The nanobody covers a surface of an AbrB/MazE/SpoVT family DNA-binding domain-containing protein where aromatic side chains from strands and a loop lie beside a helix, ringed by charged residues. All structures and outcomes here come from modelling, and none has been checked by experiment.

Target: MLKNRALVVPKSNKAQQIFAKYLNNKNEVIVEAIKGNRIFVSAPDYPDFWFWVDRLEGGDDDWQIQLLNGRL

Starting nanobody: QVQLVESGGGLVQAGGSLRLSCAASRRLTDDYIVAWFRQAPGKEREFVAKILIRGNVITYGDSVKGRFTISRDNAEYLVYLQMDSLKPEDTAVYYCAAADIDSYKYGNADYFYWGQGTQVTVSS

Structure prediction before any mutation:
């Protein structure tokens, strides 16, 4: 059930607006893919809305992210 | 930059099946998401299914889950929508859409390249 999921926390005003509008103030997102340091996620309630989160040193300007599953 | 052409629509009896094809004007690389949407007269456009080419990550809308299957060909120019157990409520114009997810930090339906649509009519 929670496989390929992540928790996001908004870090910017832009991210906070997206968090409210497209994530309904819920932290959980669907992990669509991982490409190098980019994690591509989609909103559970808006399946045609996606964004990526950067895990490089220094992190993403808009989001903090933590991958979820029973083994991670 | 990408042109998409849908085909395979038509008239079918309830309980029947159709397969839609979406042909792309260029190879859809691993960074593409391809989606099917549909719109019935007087209704808002509805998400049907999407596939992220990288890793074949697939999502279905709740109304079609278990009845429709999205897939792609090995040459990466075609995406299919297999529609089984069709209902009159599935009657709509079906649109193929594609976006390069690596080009945008945030994306939605407005960032897609869109086909012109193919009509599916399911008679009772």
């Amino acid at each position: 059930m929670l496989k390929n999921r992540a928790l996001v926390v908004p870090k910017s005003n832009k991210a906070q607006q997206i968090f409210a509008k497209y994530l309904n103030n819920k932290n959980e997102v669907i992990v669509e893919a991982i490409k190098g340091n980019r994690i591509f996620v989609s909103a559970p309630d808006y399946p045609d809305f996606w964004f990526w989160v950067d895990r490089l040193e220094g992190g993403d300007d808009d989001w903090q992210i933590q991958l979820l599953n029973g083994r991670l | 930059q990408v042109q998409l052409v849908e085909s395979g629509g038509g008239l079918v009896q309830a309980g029947g099946s159709l397969r839609l094809s979406c042909a792309a004007s260029r190879r859809l690389t691993d960074d593409y998401i391809v989606a099917w949407f549909r719109q019935a007269p007087g209704k808002e456009r509805e998400f049907v299914a999407k596939i992220l080419i990288r890793g074949n990550v697939i999502t279905y809308g709740d109304s079609v889950k278990g009845r429709f299957t999205i897939s792609r060909d090995n040459a990466e120019y075609l995406v299919y929508l297999q529609m089984d157990s069709l209902k009159p409520e599935d009657t709509a114009v079906y649109y193929c859409a594609a976006a390069d997810i690596d080009s945008y930090k945030y994306g939605n339906a407005d960032y897609f390249y869109w086909g012109q649509g193919t009509q599916v009519t399911v008679s009772s």

Numbering is sequential along each chain, without an antibody scheme. The parent sequence is the best design at each point.

## Design 1: V57N

V57 in the binder's CDR2 only grazes target E32. With asparagine, predicted affinity rises, and this becomes the parent sequence. N57 hydrogen-bonds to target K3 and to the side chain and backbone of E32, suggesting that an amide suits this polar edge.

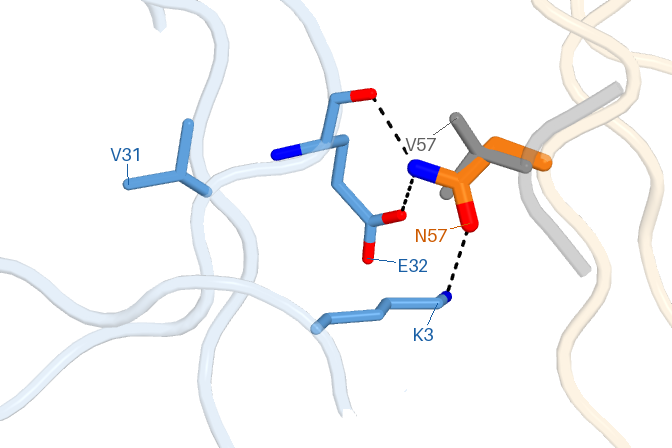
V57N beside target K3, V31 and E32, with the old side chain gray, the new one orange and target residues blue. Throughout, dashed lines are the polar contacts of just the one model drawn; a bond that most other predictions lack is treated as absent in the text.

## Design 2: Y106Q

Y106 in CDR3 rests against target K14, I18, F51 and W63 and hydrogen-bonds to D62 and W63. The calculation strongly disfavors the replacement. Glutamine keeps only the K14 and F51 contacts, probably filling the space between helix and strands less well.

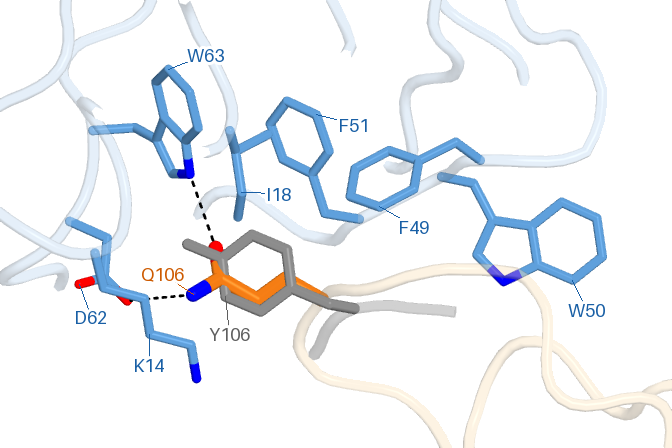
Y106Q among target K14, I18, F51, D62 and W63.

## Design 3: N108G, F112K

In CDR3, N108 lies against target F49, and F112 against target W50. The pair is inferior by the score. G108 makes only glancing contact and K112 has no stable partner, so reduced cover of either target ring could be responsible.

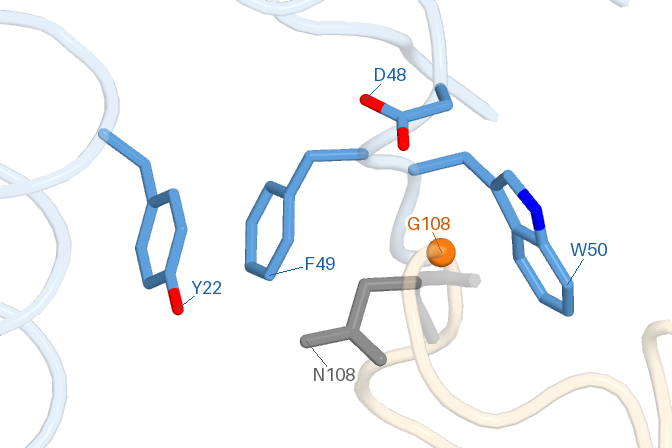
N108G near target Y22, D48, F49 and W50.

## Design 4: K50Q, L52H, I101L, N108R

In CDR2, K50 forms a salt bridge with target E32 and a hydrogen bond to the P47 backbone, while L52 touches E32 and F40. In CDR3, I101 and N108 meet target F40 and F49, respectively. Predicted affinity falls sharply. No reliable binding arrangement emerges, and no single replacement can be blamed.

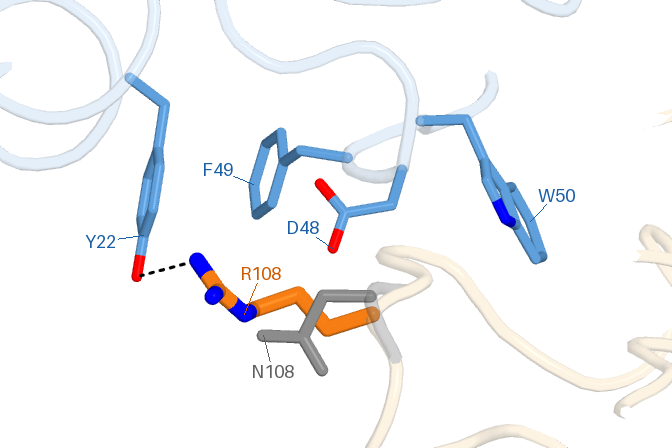
N108R near target Y22, D48, F49 and W50.

## Design 5: Y106F

This removes only the hydroxyl of binder Y106, which hydrogen-bonds to target D62 and W63. Predicted affinity is much lower. The ring touches K14, I18 and D62, but both hydrogen bonds and the F51 and W63 packing disappear. The hydroxyl may help seat the ring.

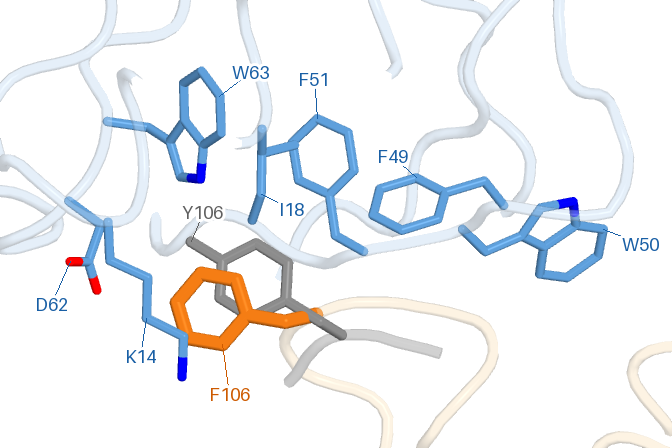
Y106F among target K14, I18, F51, D62 and W63.

## Design 6: N56G, N57V, Y104N, F112Y

In CDR2, N56 has no lasting contact, while N57 hydrogen-bonds to target K3 and E32. In CDR3, the Y104 backbone bonds to target W52, and F112 touches W50. The calculation disfavors the combination. N104 keeps the backbone bond and Y112 hydrogen-bonds to W50, but V57 merely rests on E32. Given design 1, losing the amide is a plausible cost.

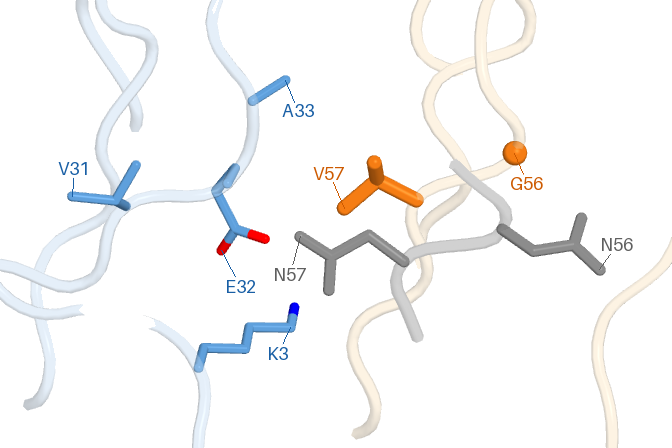
N57V and N56G beside target K3, V31, E32 and A33.

## Design 7: K105L

K105 in CDR3 pairs with the backbone of target W52, lies along W52 and D62, and forms a salt bridge with D60. Leucine is inferior by the score. Backbone pairing and W52 packing survive, but a second W52 hydrogen bond and both aspartate contacts go. This acidic loop appears to prefer a positive partner.

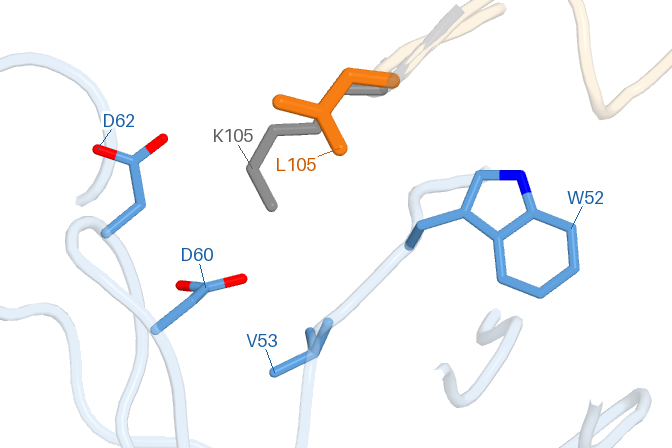
K105L beside target W52, V53, D60 and D62.

## Design 8: F112L

The ring of binder F112 leans on target W50. Predicted affinity falls steeply with leucine. The nanobody cannot be placed reliably, so a need for an aromatic side chain here is only an inference.

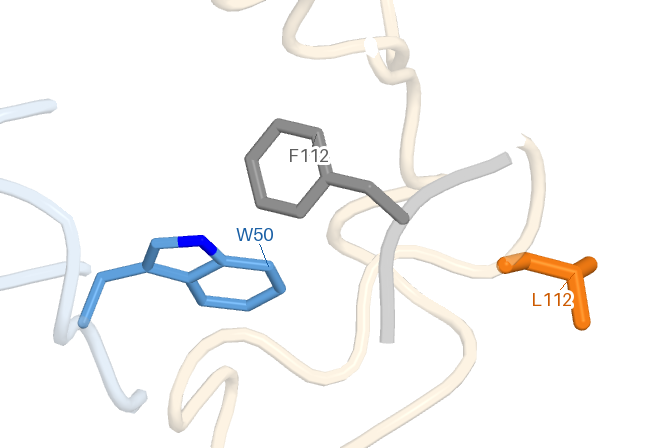
F112L beside target W50.

## Design 9: Y106R, G107N

Binder Y106 sits between the target's helix and strands, and G107 pairs backbone to backbone with target W50. This design is far inferior by the score. Its binding geometry is uncertain; losing tyrosine could suffice, though a side chain at 107 might also crowd the pairing.

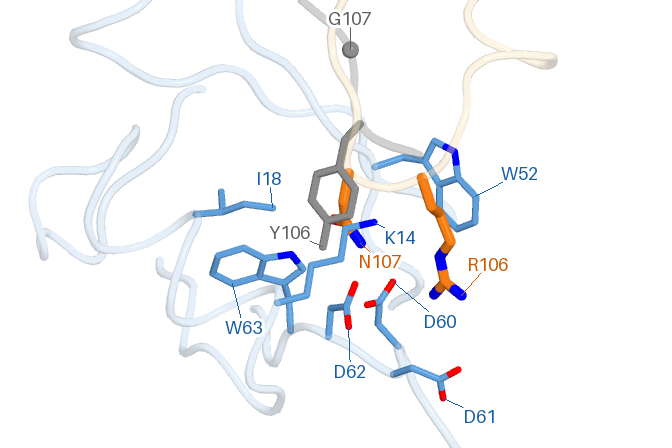
Y106R and G107N laid onto the earlier design's pose, near target K14, I18, W52, D62 and W63.

## Design 10: L52F, F112Y

Binder L52 touches target E32 and F40, and binder F112 touches W50. The calculation favors the pair, and both enter the parent sequence. F52 now contacts E32 and W50, while Y112 only brushes W50, and binder N57 loses some hydrogen bonding. The larger ring at 52 may take over covering the tryptophan, but neither replacement is tested alone.

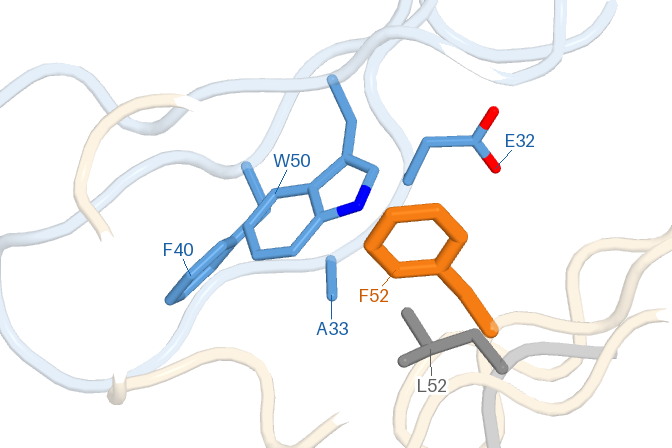
L52F among target E32, A33, F40 and W50.

## Design 11: F52L, N108D, A109S, Y112F

Binder F52 contacts target E32 and W50, while N108, A109 and Y112 skim the target stretch from D48 to W50. Predicted affinity is far lower. L52 trades W50 for F40, D108 meets F49, and S109 and F112 make little contact. Undoing design 10 probably contributes, as may placing an acid near target D48.

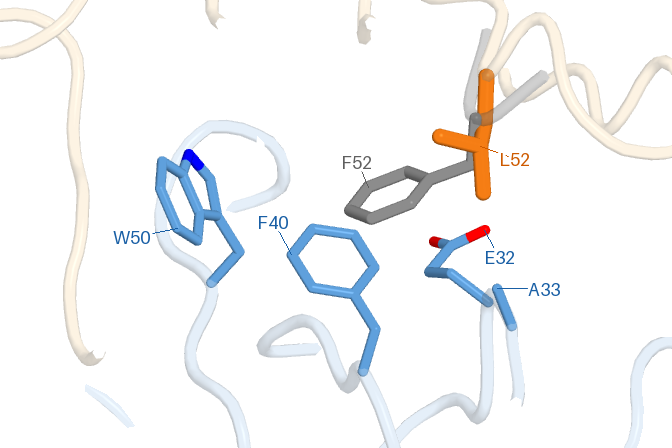
F52L among target E32, A33, F40 and W50.

## Design 12: N57I, I101L, K105R, Y106F

Binder N57 bonds to the target's E32 backbone, I101 covers F40 and W50, K105 engages W52, D60 and D62, and Y106 bonds to D62 and W63. The set is heavily disfavored by the calculation. There is no dependable complex to interpret, although Y106F alone is already costly in design 5.

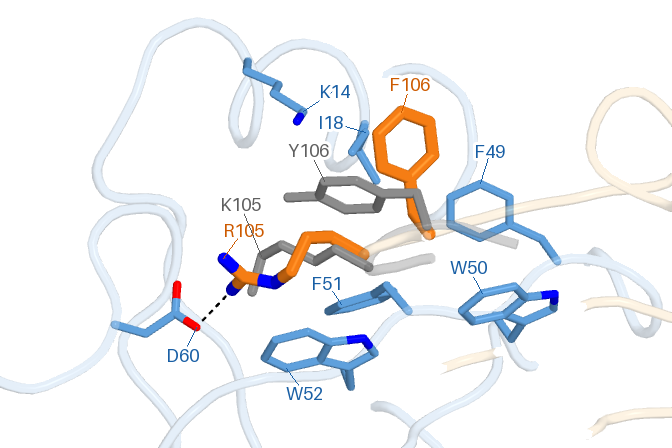
Y106F and K105R near target K14, I18, F51, W52 and D60.

## Design 13: Y106D

Binder Y106 now touches target K14, I18, F49 and F51, still hydrogen-bonding to D62 and W63. Predicted affinity falls. Aspartate gains a salt bridge with K14 and keeps F49 and F51, apparently too little to offset losing I18 and the hydrogen bonds.

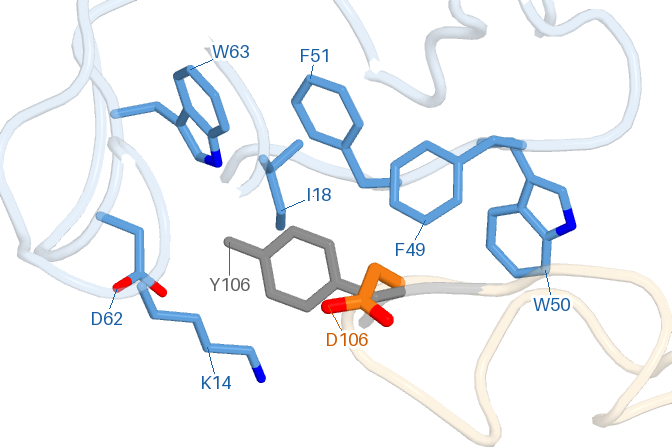
Y106D among target K14, I18, F49, F51, D62 and W63.

## Design 14: D102S, Y106F

D102 in CDR3 forms salt bridges with target K35 and R38, while binder Y106 bonds to D62 and W63. The result is inferior by the score. All these bonds vanish, though new ones appear, including one from binder N108 to target Y22. These may soften the loss, but the effect of D102S itself is unresolved.

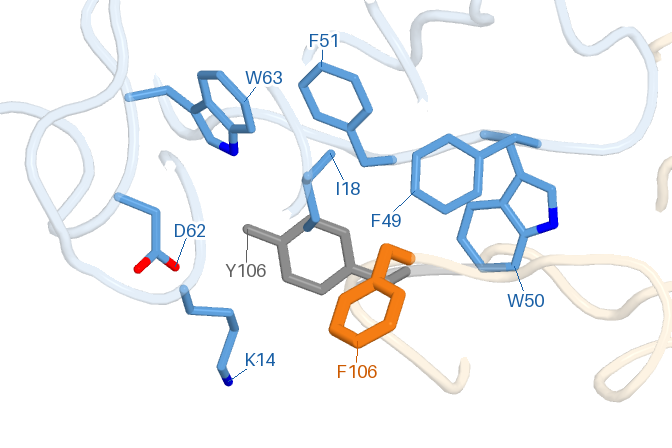
Y106F among target K14, I18, F49, F51, D62 and W63.

## Design 15: V34I, N56G, D100N, N108T

V34 in CDR1 and N56 in CDR2 have no persistent target contact. In CDR3, D100 grazes target W50, and N108 grazes D48, F49 and W50. Predicted affinity is higher, and all four replacements join the parent sequence. Only T108 makes firmer contact, settling against F49, perhaps through its methyl group. Elsewhere, binder N57 bonds to the target's V31 backbone and E32, while D102 loses its R38 salt bridge. The gain cannot be assigned to one replacement.

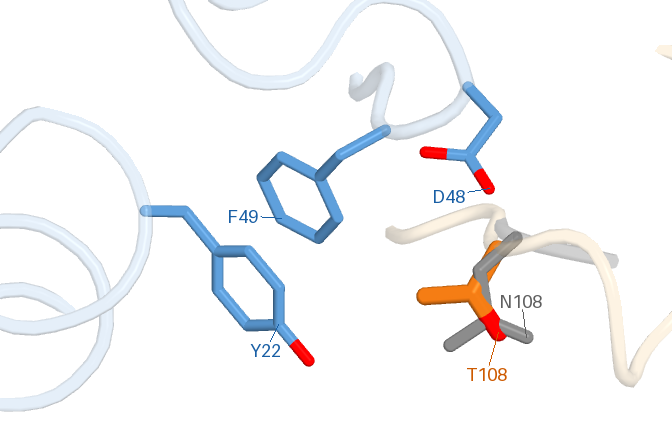
N108T beside target Y22, D48 and F49.

## Design 16: N57V, T108N

Binder N57 touches target K3 and hydrogen-bonds to V31 and E32, and binder T108 rests on F49. The calculation disfavors this double reversion. V57 touches K3 and E32 without hydrogen bonds, and N108 loosens its contact with F49; either loss may matter.

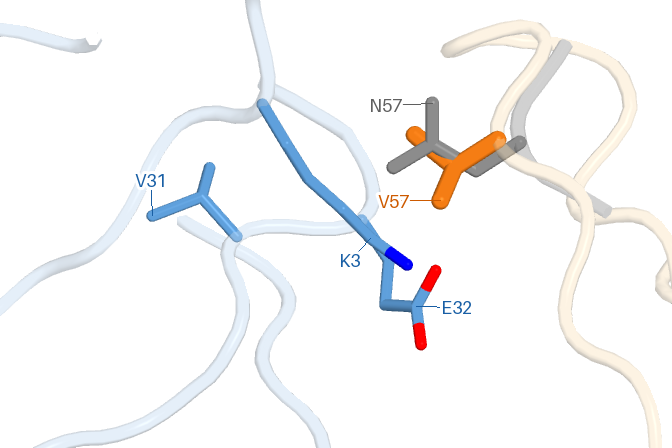
N57V beside target K3, V31 and E32.

## Final sequence and target preferences

Design 15 is the best overall, far superior to the start by the score, with a confidently predicted interface. It carries V34I, L52F, N56G, V57N, D100N, N108T and F112Y.

Final nanobody: QVQLVESGGGLVQAGGSLRLSCAASRRLTDDYIIAWFRQAPGKEREFVAKIFIRGGNITYGDSVKGRFTISRDNAEYLVYLQMDSLKPEDTAVYYCAAANIDSYKYGTADYYYWGQGTQVTVSS

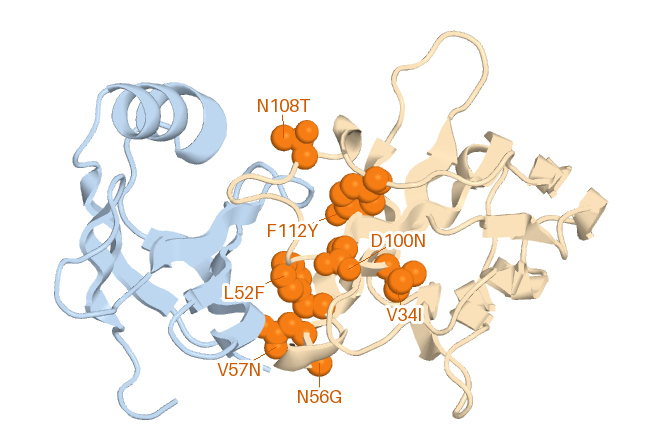
The final complex, with the target pale blue, the binder pale orange and side chains that differ from the start as orange spheres.

The predictions favor a CDR3 whose backbone pairs with target W50 and W52 through G107 and K105. They prefer lysine at 105, beside the acidic loop, and especially tyrosine at 106, with its ring against the helix and its hydroxyl reaching target D62 and W63. In CDR2, they favor a hydrogen-bonding asparagine at 57.

Support is less direct for binder F52 and I101 covering target W50, T108 against F49, and the salt bridges from binder K50 to target E32 and binder D102 to target K35, since these positions change only in combinations. The calculations argue against replacing Y106, even with phenylalanine, against leucine at 105, and against giving up the aromatic ring at 112.